# Nanobody variants against a bacterial stress-response A/B barrel protein

The target is a bacterial stress-response A/B barrel domain-containing protein.

Target sequence: MKNEIHKANDSVLRHVVLFKFKEGTSAIDVKKVEDAFSALPTKIPQILSYEWGLNNSPEGLEKGFTHCFFLTFKSEEDRAIYLPHPDHKAFGQVLTPFLEDVLVIDYWTK

Starting nanobody, numbered sequentially along its chain: EVQLVESGGGLVQPGGSLTLSCAASGFTVQSKSSAWYRQAPGKKRELVAGIFIFGVETYMDSVKGRFTISRDNAKNSVYLQMNSLRAEDTAVYYCATSTRAVGSDYDPDDNILWGQGTLVTVSS

The two are predicted to dock like this:
């Protein structure tokens, strides 16, 4: 018996962002970035859900990425509104002096 | 194999316009920091405009409102639109892109790949 064909109507689009900060970045400057990112959901209604946390993985595979910011969009169209949004750009201005590297994973939930 | 190639320089009258182009090969500009620098004879190289991840743009004060940096990810290119040109804008213009980090603070020594430069002369 064949498996039922999945419907995508309940699927959401995840946008997962990991930051690696430059060596010597102060805790105060890191907090500015954390607070600026956390302000985006109140400014950009396309963000359906938001959470963040510090990487506490124990296996030594973290590659220097300390922060994970986890966003949800209902669609690729909403992500396309988010990425060039003026408030997202303003966040980028807070971030870029301190950023060493970023890793981004986007996926539709299954 | 990894390179940046500038084009679009030339001789222009004061008040004129030029578009500089920087075509990248061997890497993708979409997630990199890119900038235009310029160097006039006898002067140090100076940052003119930068475009960073998330579309953050910066400009030196003397070019704000006259110059616009942009990135075309489909063409893997960075541009500098220069309007209302002045004699003081005469310089060799260099495109630069970080090959290692997405968010460098304007340090020209921070692992930056450079183009060969294109000469802009603003003269009546």
């Amino acid at each position: 018996m064949k498996n039922e064909i999945h419907k995508a109507n309940d699927s959401v689009l995840r946008h997962v962002v990991l930051f690696k900060f430059k060596e010597g970045t102060s805790a105060i400057d890191v907090k500015k970035v954390e607070d600026a990112f956390s302000a985006l959901p109140t400014k950009i209604p396309q963000i359906l859900s938001y959470e963040w946390g510090l990487n506490n993985s124990p296996e030594g595979l973290e590659k220097g990425f300390t922060h994970c910011f986890f966003l949800t969009f209902k669609s690729e169209e909403d992500r396309a509104i988010y990425l060039p949004h003026p408030d997202h750009k303003a966040f980028g201005q807070v971030l870029t002096p301190f950023l060493e590297d970023v890793l981004v994973i986007d996926y539709w939930t299954k | 194999e990894v390179q940046l190639v500038e084009s679009g320089g030339g001789l222009v009258q004061p008040g004129g316009s030029l578009t500089l182009s920087c075509a990248a090969s061997g890497f993708t500009v979409q997630s990199k920091s890119s900038a235009w620098y310029r160097q006039a004879p006898g002067k140090k190289r100076e940052l003119v405009a930068g475009i960073f991840i998330f579309g953050v743009e910066t400009y030196m004060d003397s070019v704000k409102g006259r110059f616009t940096i942009s990135r075309d990810n489909a063409k893997n290119s960075v541009y500098l639109q220069m309007n209302s040109l002045r004699a003081e804008d005469t310089a060799v213009y260099y495109c630069a892109t970080s090959t290692r980090a997405v968010g460098s603070d304007y340090d020209p020594d921070d692992n930056i790949l450079w183009g060969q430069g294109t000469l802009v002369t603003v003269s009546s």

Every structure and binding effect described here is computed, not measured.

## S104->P

True or false: with S104->P, the binder is predicted to bind less well than the starting design, our first reference.

False; it is expected to bind about as well. In the binder's CDR3, S104 only grazes target K22, whereas proline rests against target T96. Meanwhile, binder V102 loses contact with target D101, so the changes may offset each other. The edit is not kept.

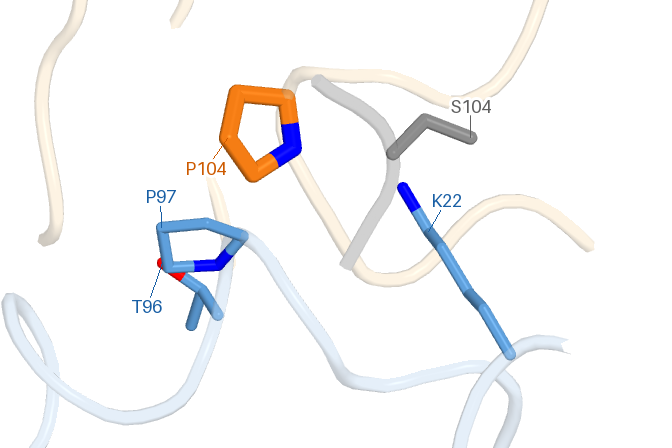
S104->P, with the old side chain in gray, the new one in orange and target K22, T96 and P97 in blue. Here and below, any dashes link polar atoms that lie close in one sampled model; only those that persist from model to model count as bonds in the text.

## V102->K

True or false: V102->K in the binder's CDR3 strengthens predicted binding.

False; predicted binding gets weaker. The valine lies against target L99 and D101, while the lysine variant cannot be placed reliably on the target. A long, charged side chain may be a poor partner for nonpolar L99, even with an acid nearby. Valine stays.

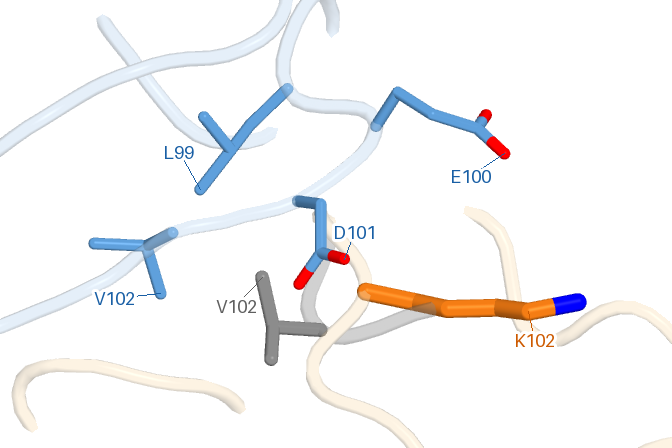
Binder V102->K beside target L99, E100, D101 and V102.

## I53->L, A101->L and S104->P

How would I53->L, A101->L and S104->P together change the binder's engagement with the target?

They are predicted to weaken it. In the reference, I53 in CDR2 leans on target L99, while in CDR3, A101 has no steady partner and S104 skims target K22. The variant's binding position is uncertain, and the loss cannot be assigned to any one edit. The reference is unchanged.

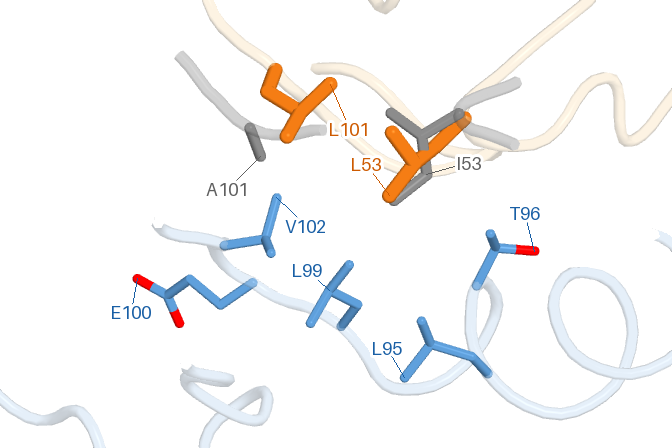
I53->L and A101->L with target L95, T96, L99, E100 and V102.

## V56->Q

Is predicted binding worse or better with V56->Q?

Far worse. Binder V56, in CDR2, sits against G92 and Q93 on a target helix, and with glutamine no dependable complex emerges. Glycine leaves the helix surface exposed, which probably suits a compact nonpolar group better than a longer, polar one. The edit is dropped.

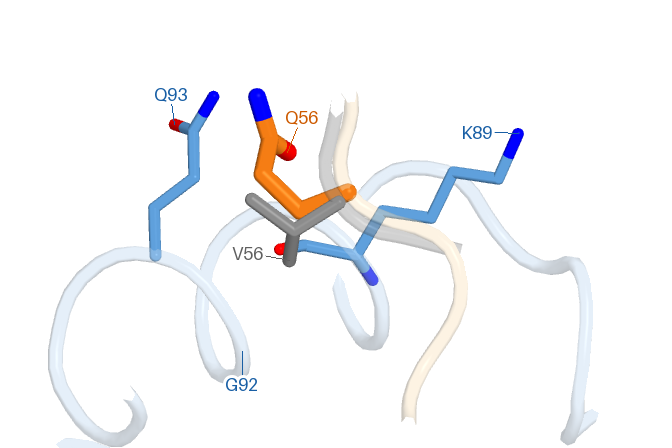
V56->Q overlaid on the reference pose, with target K89, G92 and Q93.

## F54->I, R100->T and D105->Y

Gain, loss or no change from F54->I, R100->T and D105->Y?

A large predicted loss. F54 in the binder's CDR2 nestles against target H88, G92 and L95. In CDR3, R100 brushes target E100 and D105 forms a salt bridge with target K22. The variant has no clear binding geometry. Removing the ring or the charge pair could each matter, but their effects cannot be separated, and all three edits are discarded.

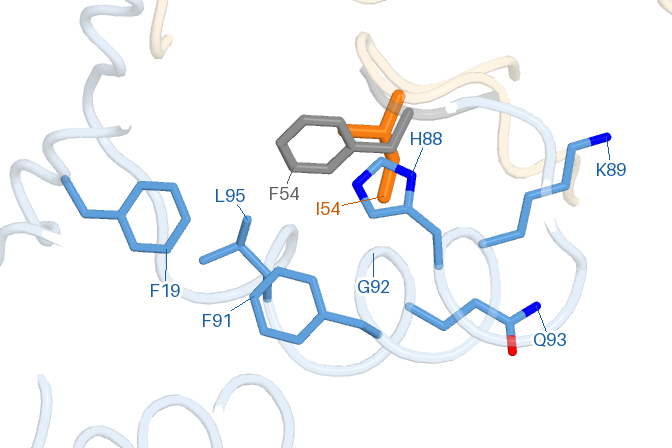
F54->I overlaid on the reference pose, with target residues including H88, F91, G92 and L95.

## F54->Y

If we make F54->Y, do we lose predicted affinity?

No, we are predicted to gain it. Tyrosine keeps the ring's contacts with target H88, G92 and L95 and also reaches F91. Elsewhere, binder D105 trades its salt bridge with target K22 for a backbone hydrogen bond to the same residue. The site seems to suit an aromatic ring with a polar tip, although no hydrogen bond from the hydroxyl is evident. This variant becomes the reference.

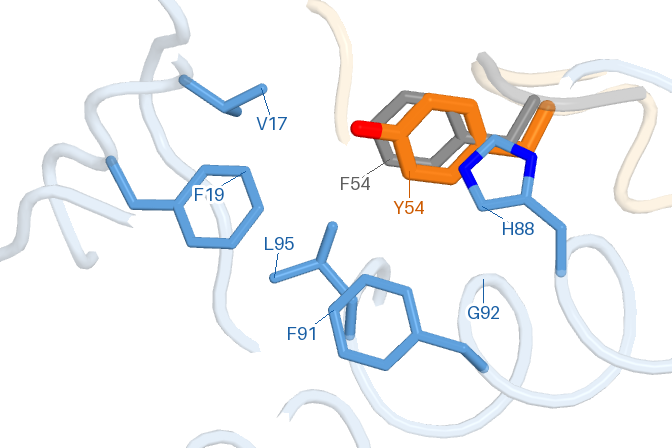
F54->Y among target V17, F19, H88, F91, G92 and L95.

## V56->S

True or false: with V56->S, the binder is no longer expected to bind as well as the reference.

True; it is predicted to bind far less well. Binder V56 now touches target T96 as well as G92 and Q93, and the serine variant finds no convincing fit. Serine is smaller and polar, so it probably cannot cover the helix as valine's two methyl groups do. V56 is retained.

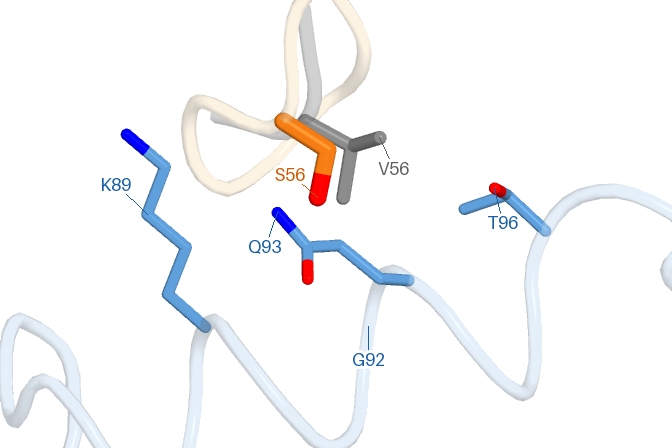
V56->S superimposed on the reference pose, with target K89, G92, Q93 and T96.

## E57->R

True or false: E57->R strengthens modelled binding.

False; modelled binding gets much weaker. Binder E57, in CDR2, makes only glancing contact with target K89, yet the arginine variant cannot be positioned with confidence. Reversing the charge beside a lysine plausibly turns attraction into repulsion. Glutamate stays.

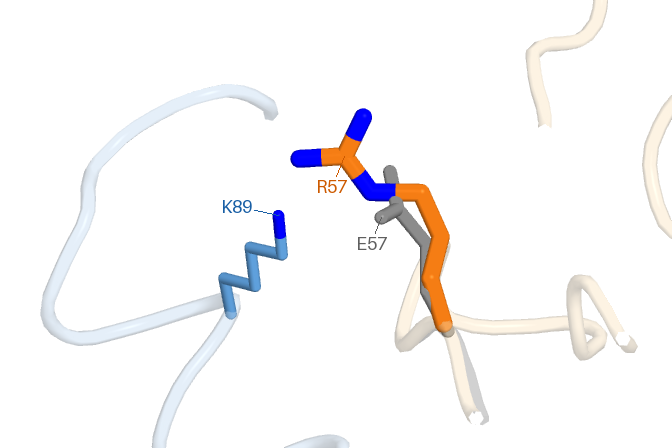
E57->R superimposed on the reference pose, beside target K89.

## F52->D, G55->D and A101->G

How would F52->D, G55->D and A101->G change engagement with the target?

They greatly weaken predicted engagement. In the binder's CDR2, F52 and G55 lightly touch target T96 and K89 respectively, and A101 has no lasting contact. Such sparse contacts do not explain why the variant lacks a reliable pose. Altered loop shape is one possibility, with no single edit implicated. The set is not kept.

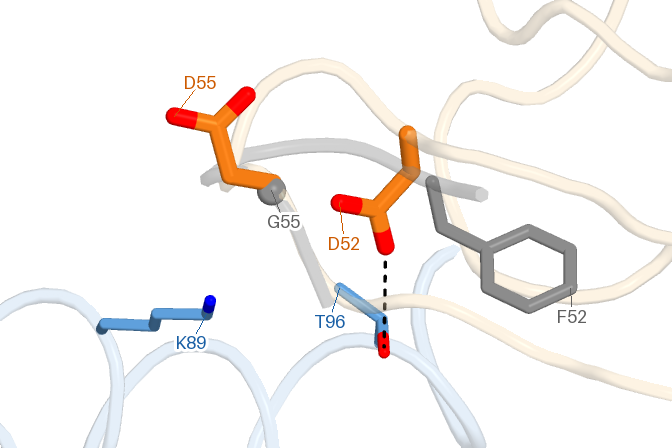
F52->D and G55->D with target K89 and T96.

## Y54->R, G55->M and S104->D

Is binding expected to be worse or better with Y54->R, G55->M and S104->D?

Far worse in the prediction. In the reference, binder Y54 fits against target H88, F91, G92 and L95, and G55 grazes target K89. Binder S104 now rests on target T96 and hydrogen-bonds to its backbone. The variant has no trustworthy placement. A charge in the largely nonpolar ring site may be costly, but either other edit could contribute. The reference stands.

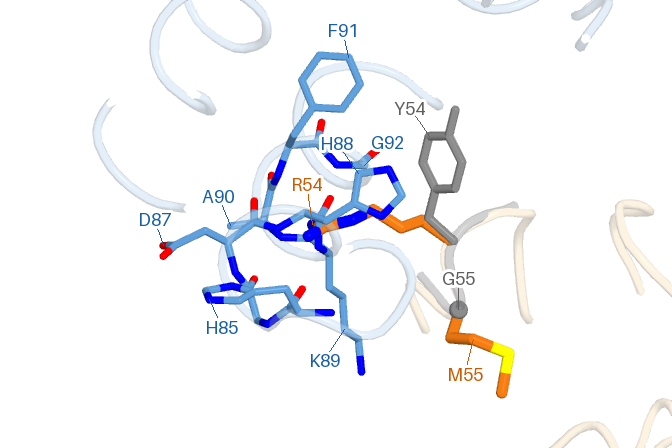
Y54->R and G55->M laid onto the reference pose, with target H85 through G92.

## I53->L

Gain, loss or no change from I53->L alone?

A large predicted gain. Isoleucine contacts target L99, whereas leucine reaches the target's V102, on a strand. Binder G55 also gains a backbone hydrogen bond to target K89, while Y54 loses contact with target G92. Moving the side chain's branch point outward may let CDR2 seat more comfortably.

The same edit appeared in a poorer variant with A101->L and S104->P, when position 54 was still phenylalanine, so companion edits or background can hide a benefit. The new reference carries L53 and Y54.

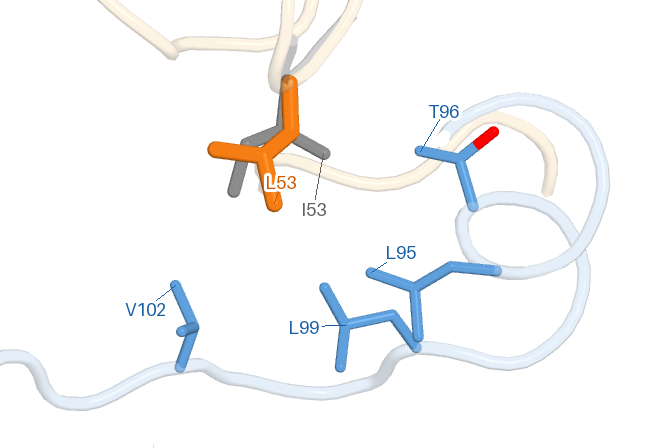
I53->L with target L95, T96, L99 and V102.

## G55->D

If we make G55->D, do we lose predicted affinity?

No, predicted affinity stays about the same. Binder position 55 makes a backbone hydrogen bond to target K89 with either residue. Aspartate might seem a natural partner for that lysine, but no salt bridge appears. The reference keeps glycine.

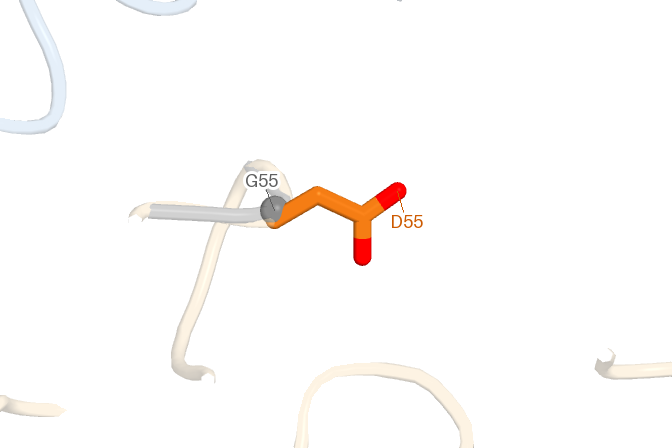
Close-up of G55->D in the binder.

## Y54->F

True or false: with Y54->F, the binder is predicted to bind less well than the reference.

True, and the predicted drop is large. Phenylalanine keeps the contacts with target H88, F91 and L95 and adds G92, while binder V102 picks up target D101. These contacts do not explain the loss. Still, tyrosine outranks phenylalanine with either I53 or L53 beside it, which suggests that the hydroxyl matters. Y54 stays.

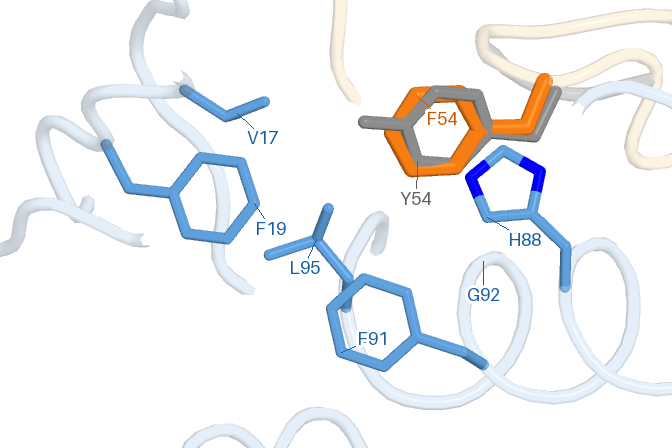
Y54->F among target V17, F19, H88, F91, G92 and L95.

## V56->W, G103->R and S104->P

True or false: combining V56->W, G103->R and S104->P strengthens predicted binding.

False; predicted binding is far weaker, with no well-defined complex. In the reference, binder V56 covers target G92, Q93 and T96, G103 in CDR3 skims target T96 and L99, and S104 shares a backbone-to-backbone hydrogen bond with T96. Tryptophan and arginine add bulk, and proline removes a backbone NH, so any of them might disturb the fit. None is carried forward.

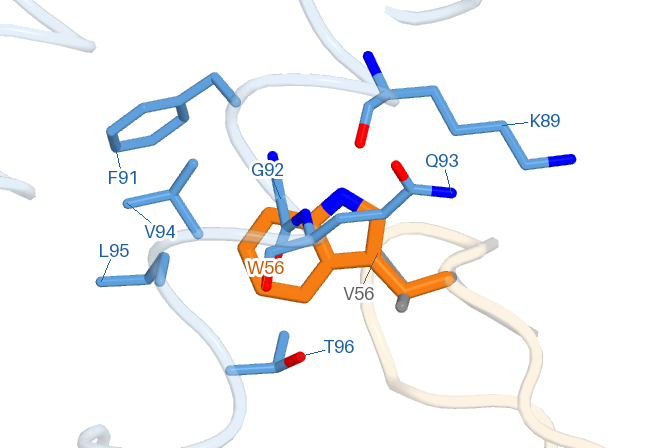
V56->W laid onto the reference pose, with target residues including G92, Q93 and T96.

## V56->P

How would V56->P change the binder's engagement with the target?

It sharply weakens modelled engagement. Valine's packing against target G92, Q93 and T96 gives way to an uncertain arrangement. Proline is also compact and nonpolar, but its ring restricts the backbone and may distort CDR2. The edit is set aside.

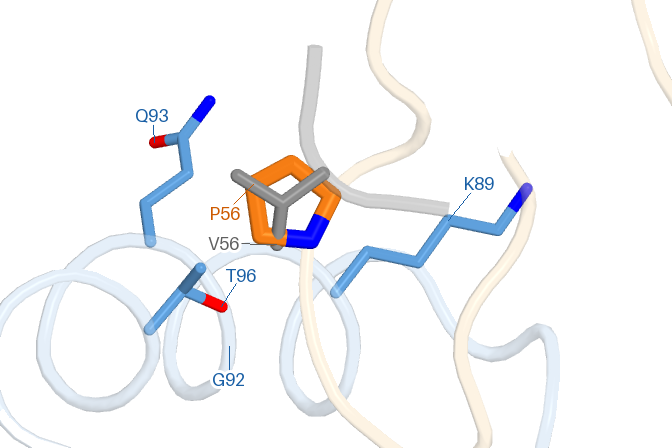
V56->P with target K89, G92, Q93 and T96.

## V56->L

Is computed binding worse or better with V56->L?

Much worse. Leucine preserves the nonpolar character facing target G92, Q93 and T96, yet the variant has no reliable bound position. It is longer than valine and branches farther from the backbone, so shape appears to matter as well as hydrophobicity. The reference keeps V56.

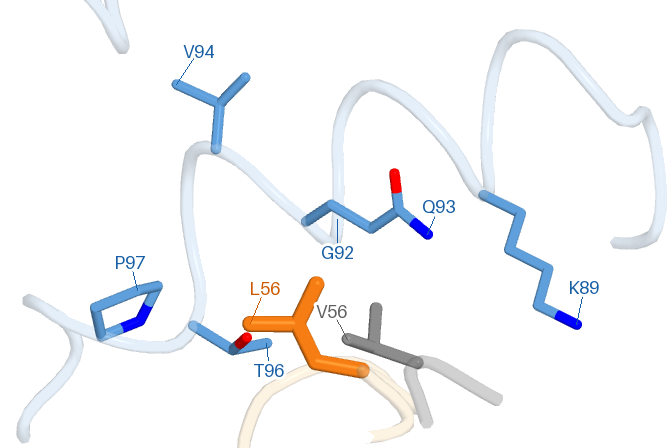
V56->L overlaid on the reference pose, with target residues including G92, Q93, T96 and P97.

## V56->N

Gain, loss or no change from V56->N?

A large loss in predicted binding. Asparagine puts a polar amide where valine meets target G92, Q93 and T96, and no convincing complex results. Burying that amide without hydrogen-bond partners would be costly, consistent with the glutamine and serine variants. Valine again stays.

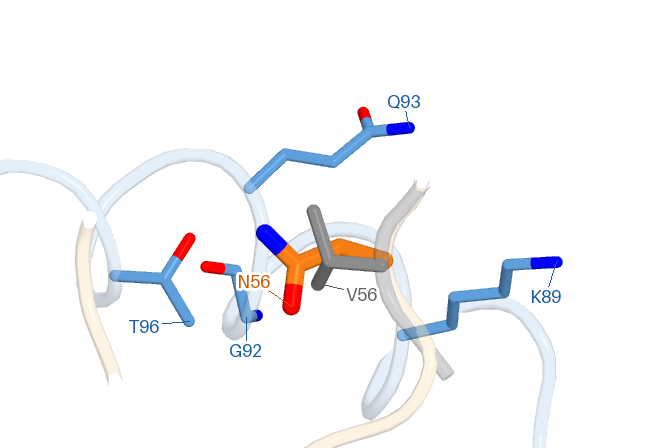
V56->N overlaid on the reference pose, with target K89, G92, Q93 and T96.

## F52->Q

If we make F52->Q, do we lose predicted affinity?

Yes, predicted affinity falls steeply. Binder F52 has no steady target contact in this reference, so direct contacts cannot explain why the variant's placement becomes uncertain. The ring may support the binder's own loops in a way that flexible, polar glutamine cannot. The edit is dropped.

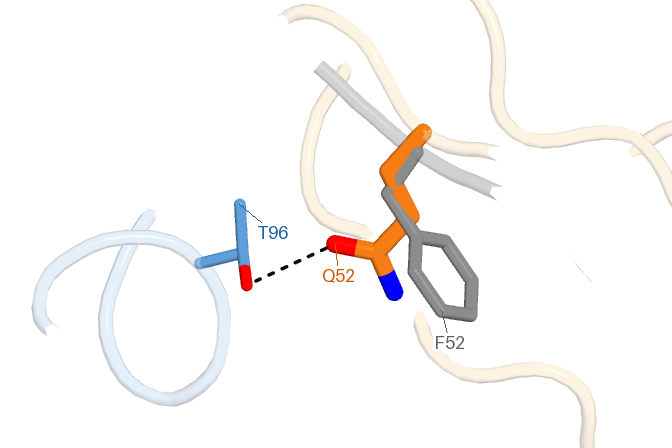
F52->Q beside target T96.

## F52->Y, G55->D and I112->D

True or false: with F52->Y, G55->D and I112->D, the binder is no longer expected to bind as well as the reference.

False; it is predicted to bind better. Neither binder position 52 nor position 112, in CDR3, touches the target steadily before or after, and position 55 keeps its backbone hydrogen bond to target K89. These contacts leave the gain unexplained. G55->D alone was about neutral, which points to one of the other edits or to the combination. All three are kept.

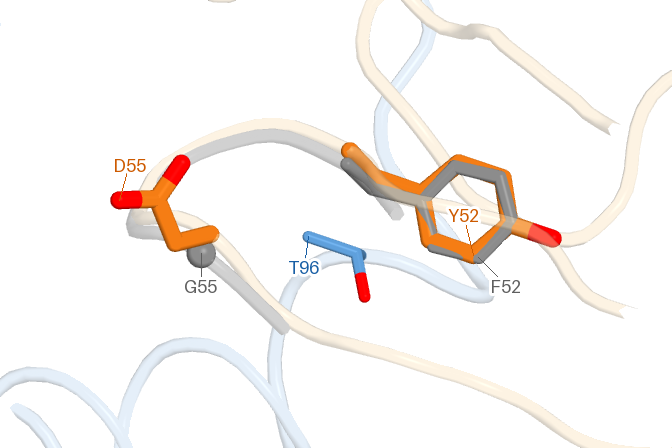
G55->D and F52->Y with target T96.

## The design with F52->Y, I53->L, F54->Y, G55->D and I112->D

This last variant ranks highest overall and is predicted to bind far better than the starting design, with a confidently modelled interface.

Its sequence: EVQLVESGGGLVQPGGSLTLSCAASGFTVQSKSSAWYRQAPGKKRELVAGIYLYDVETYMDSVKGRFTISRDNAKNSVYLQMNSLRAEDTAVYYCATSTRAVGSDYDPDDNDLWGQGTLVTVSS

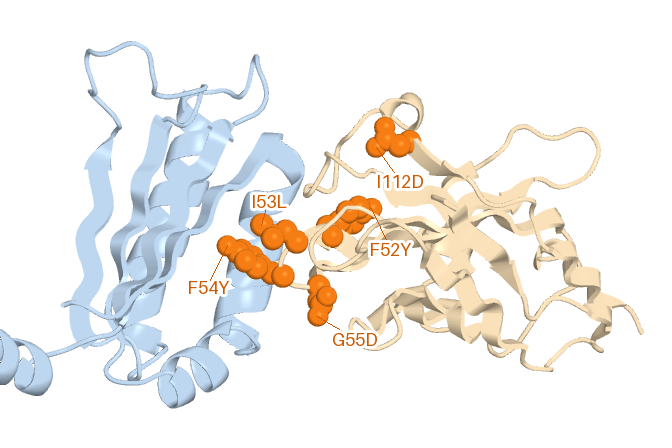
The whole final complex, with the target in pale blue, the binder in pale orange and the side chains that differ from the start as orange spheres.

## What this target wants from a binder

The predictions favor a CDR2 that fits closely along the target's helical surface from H88 to T96. At binder position 54 they prefer tyrosine, lying against target H88, F91 and L95. Beside it, leucine at 53 reaches target V102. Position 56 calls for compact, branched valine over target G92, Q93 and T96. Glutamate suits position 57 and forms a salt bridge with target K89 in the final design. Position 55 bonds to that same lysine through the backbone and accepts glycine or aspartate. An aromatic ring is favored at 52, probably for indirect support.

CDR3 completes the modelled interface. Binder V102 rests on target L99, S104 hydrogen-bonds to the backbone of target T96, and D105 touches target P97 and makes a backbone hydrogen bond to target K22. Side-chain preferences here are less certain, because most CDR3 edits come in combinations.

The predictions argue against arginine at binder position 57, lysine at 102, glutamine at 52 and removal of the Y54 hydroxyl. Most consistently, they disfavor replacing V56 with a polar side chain, a larger one or proline.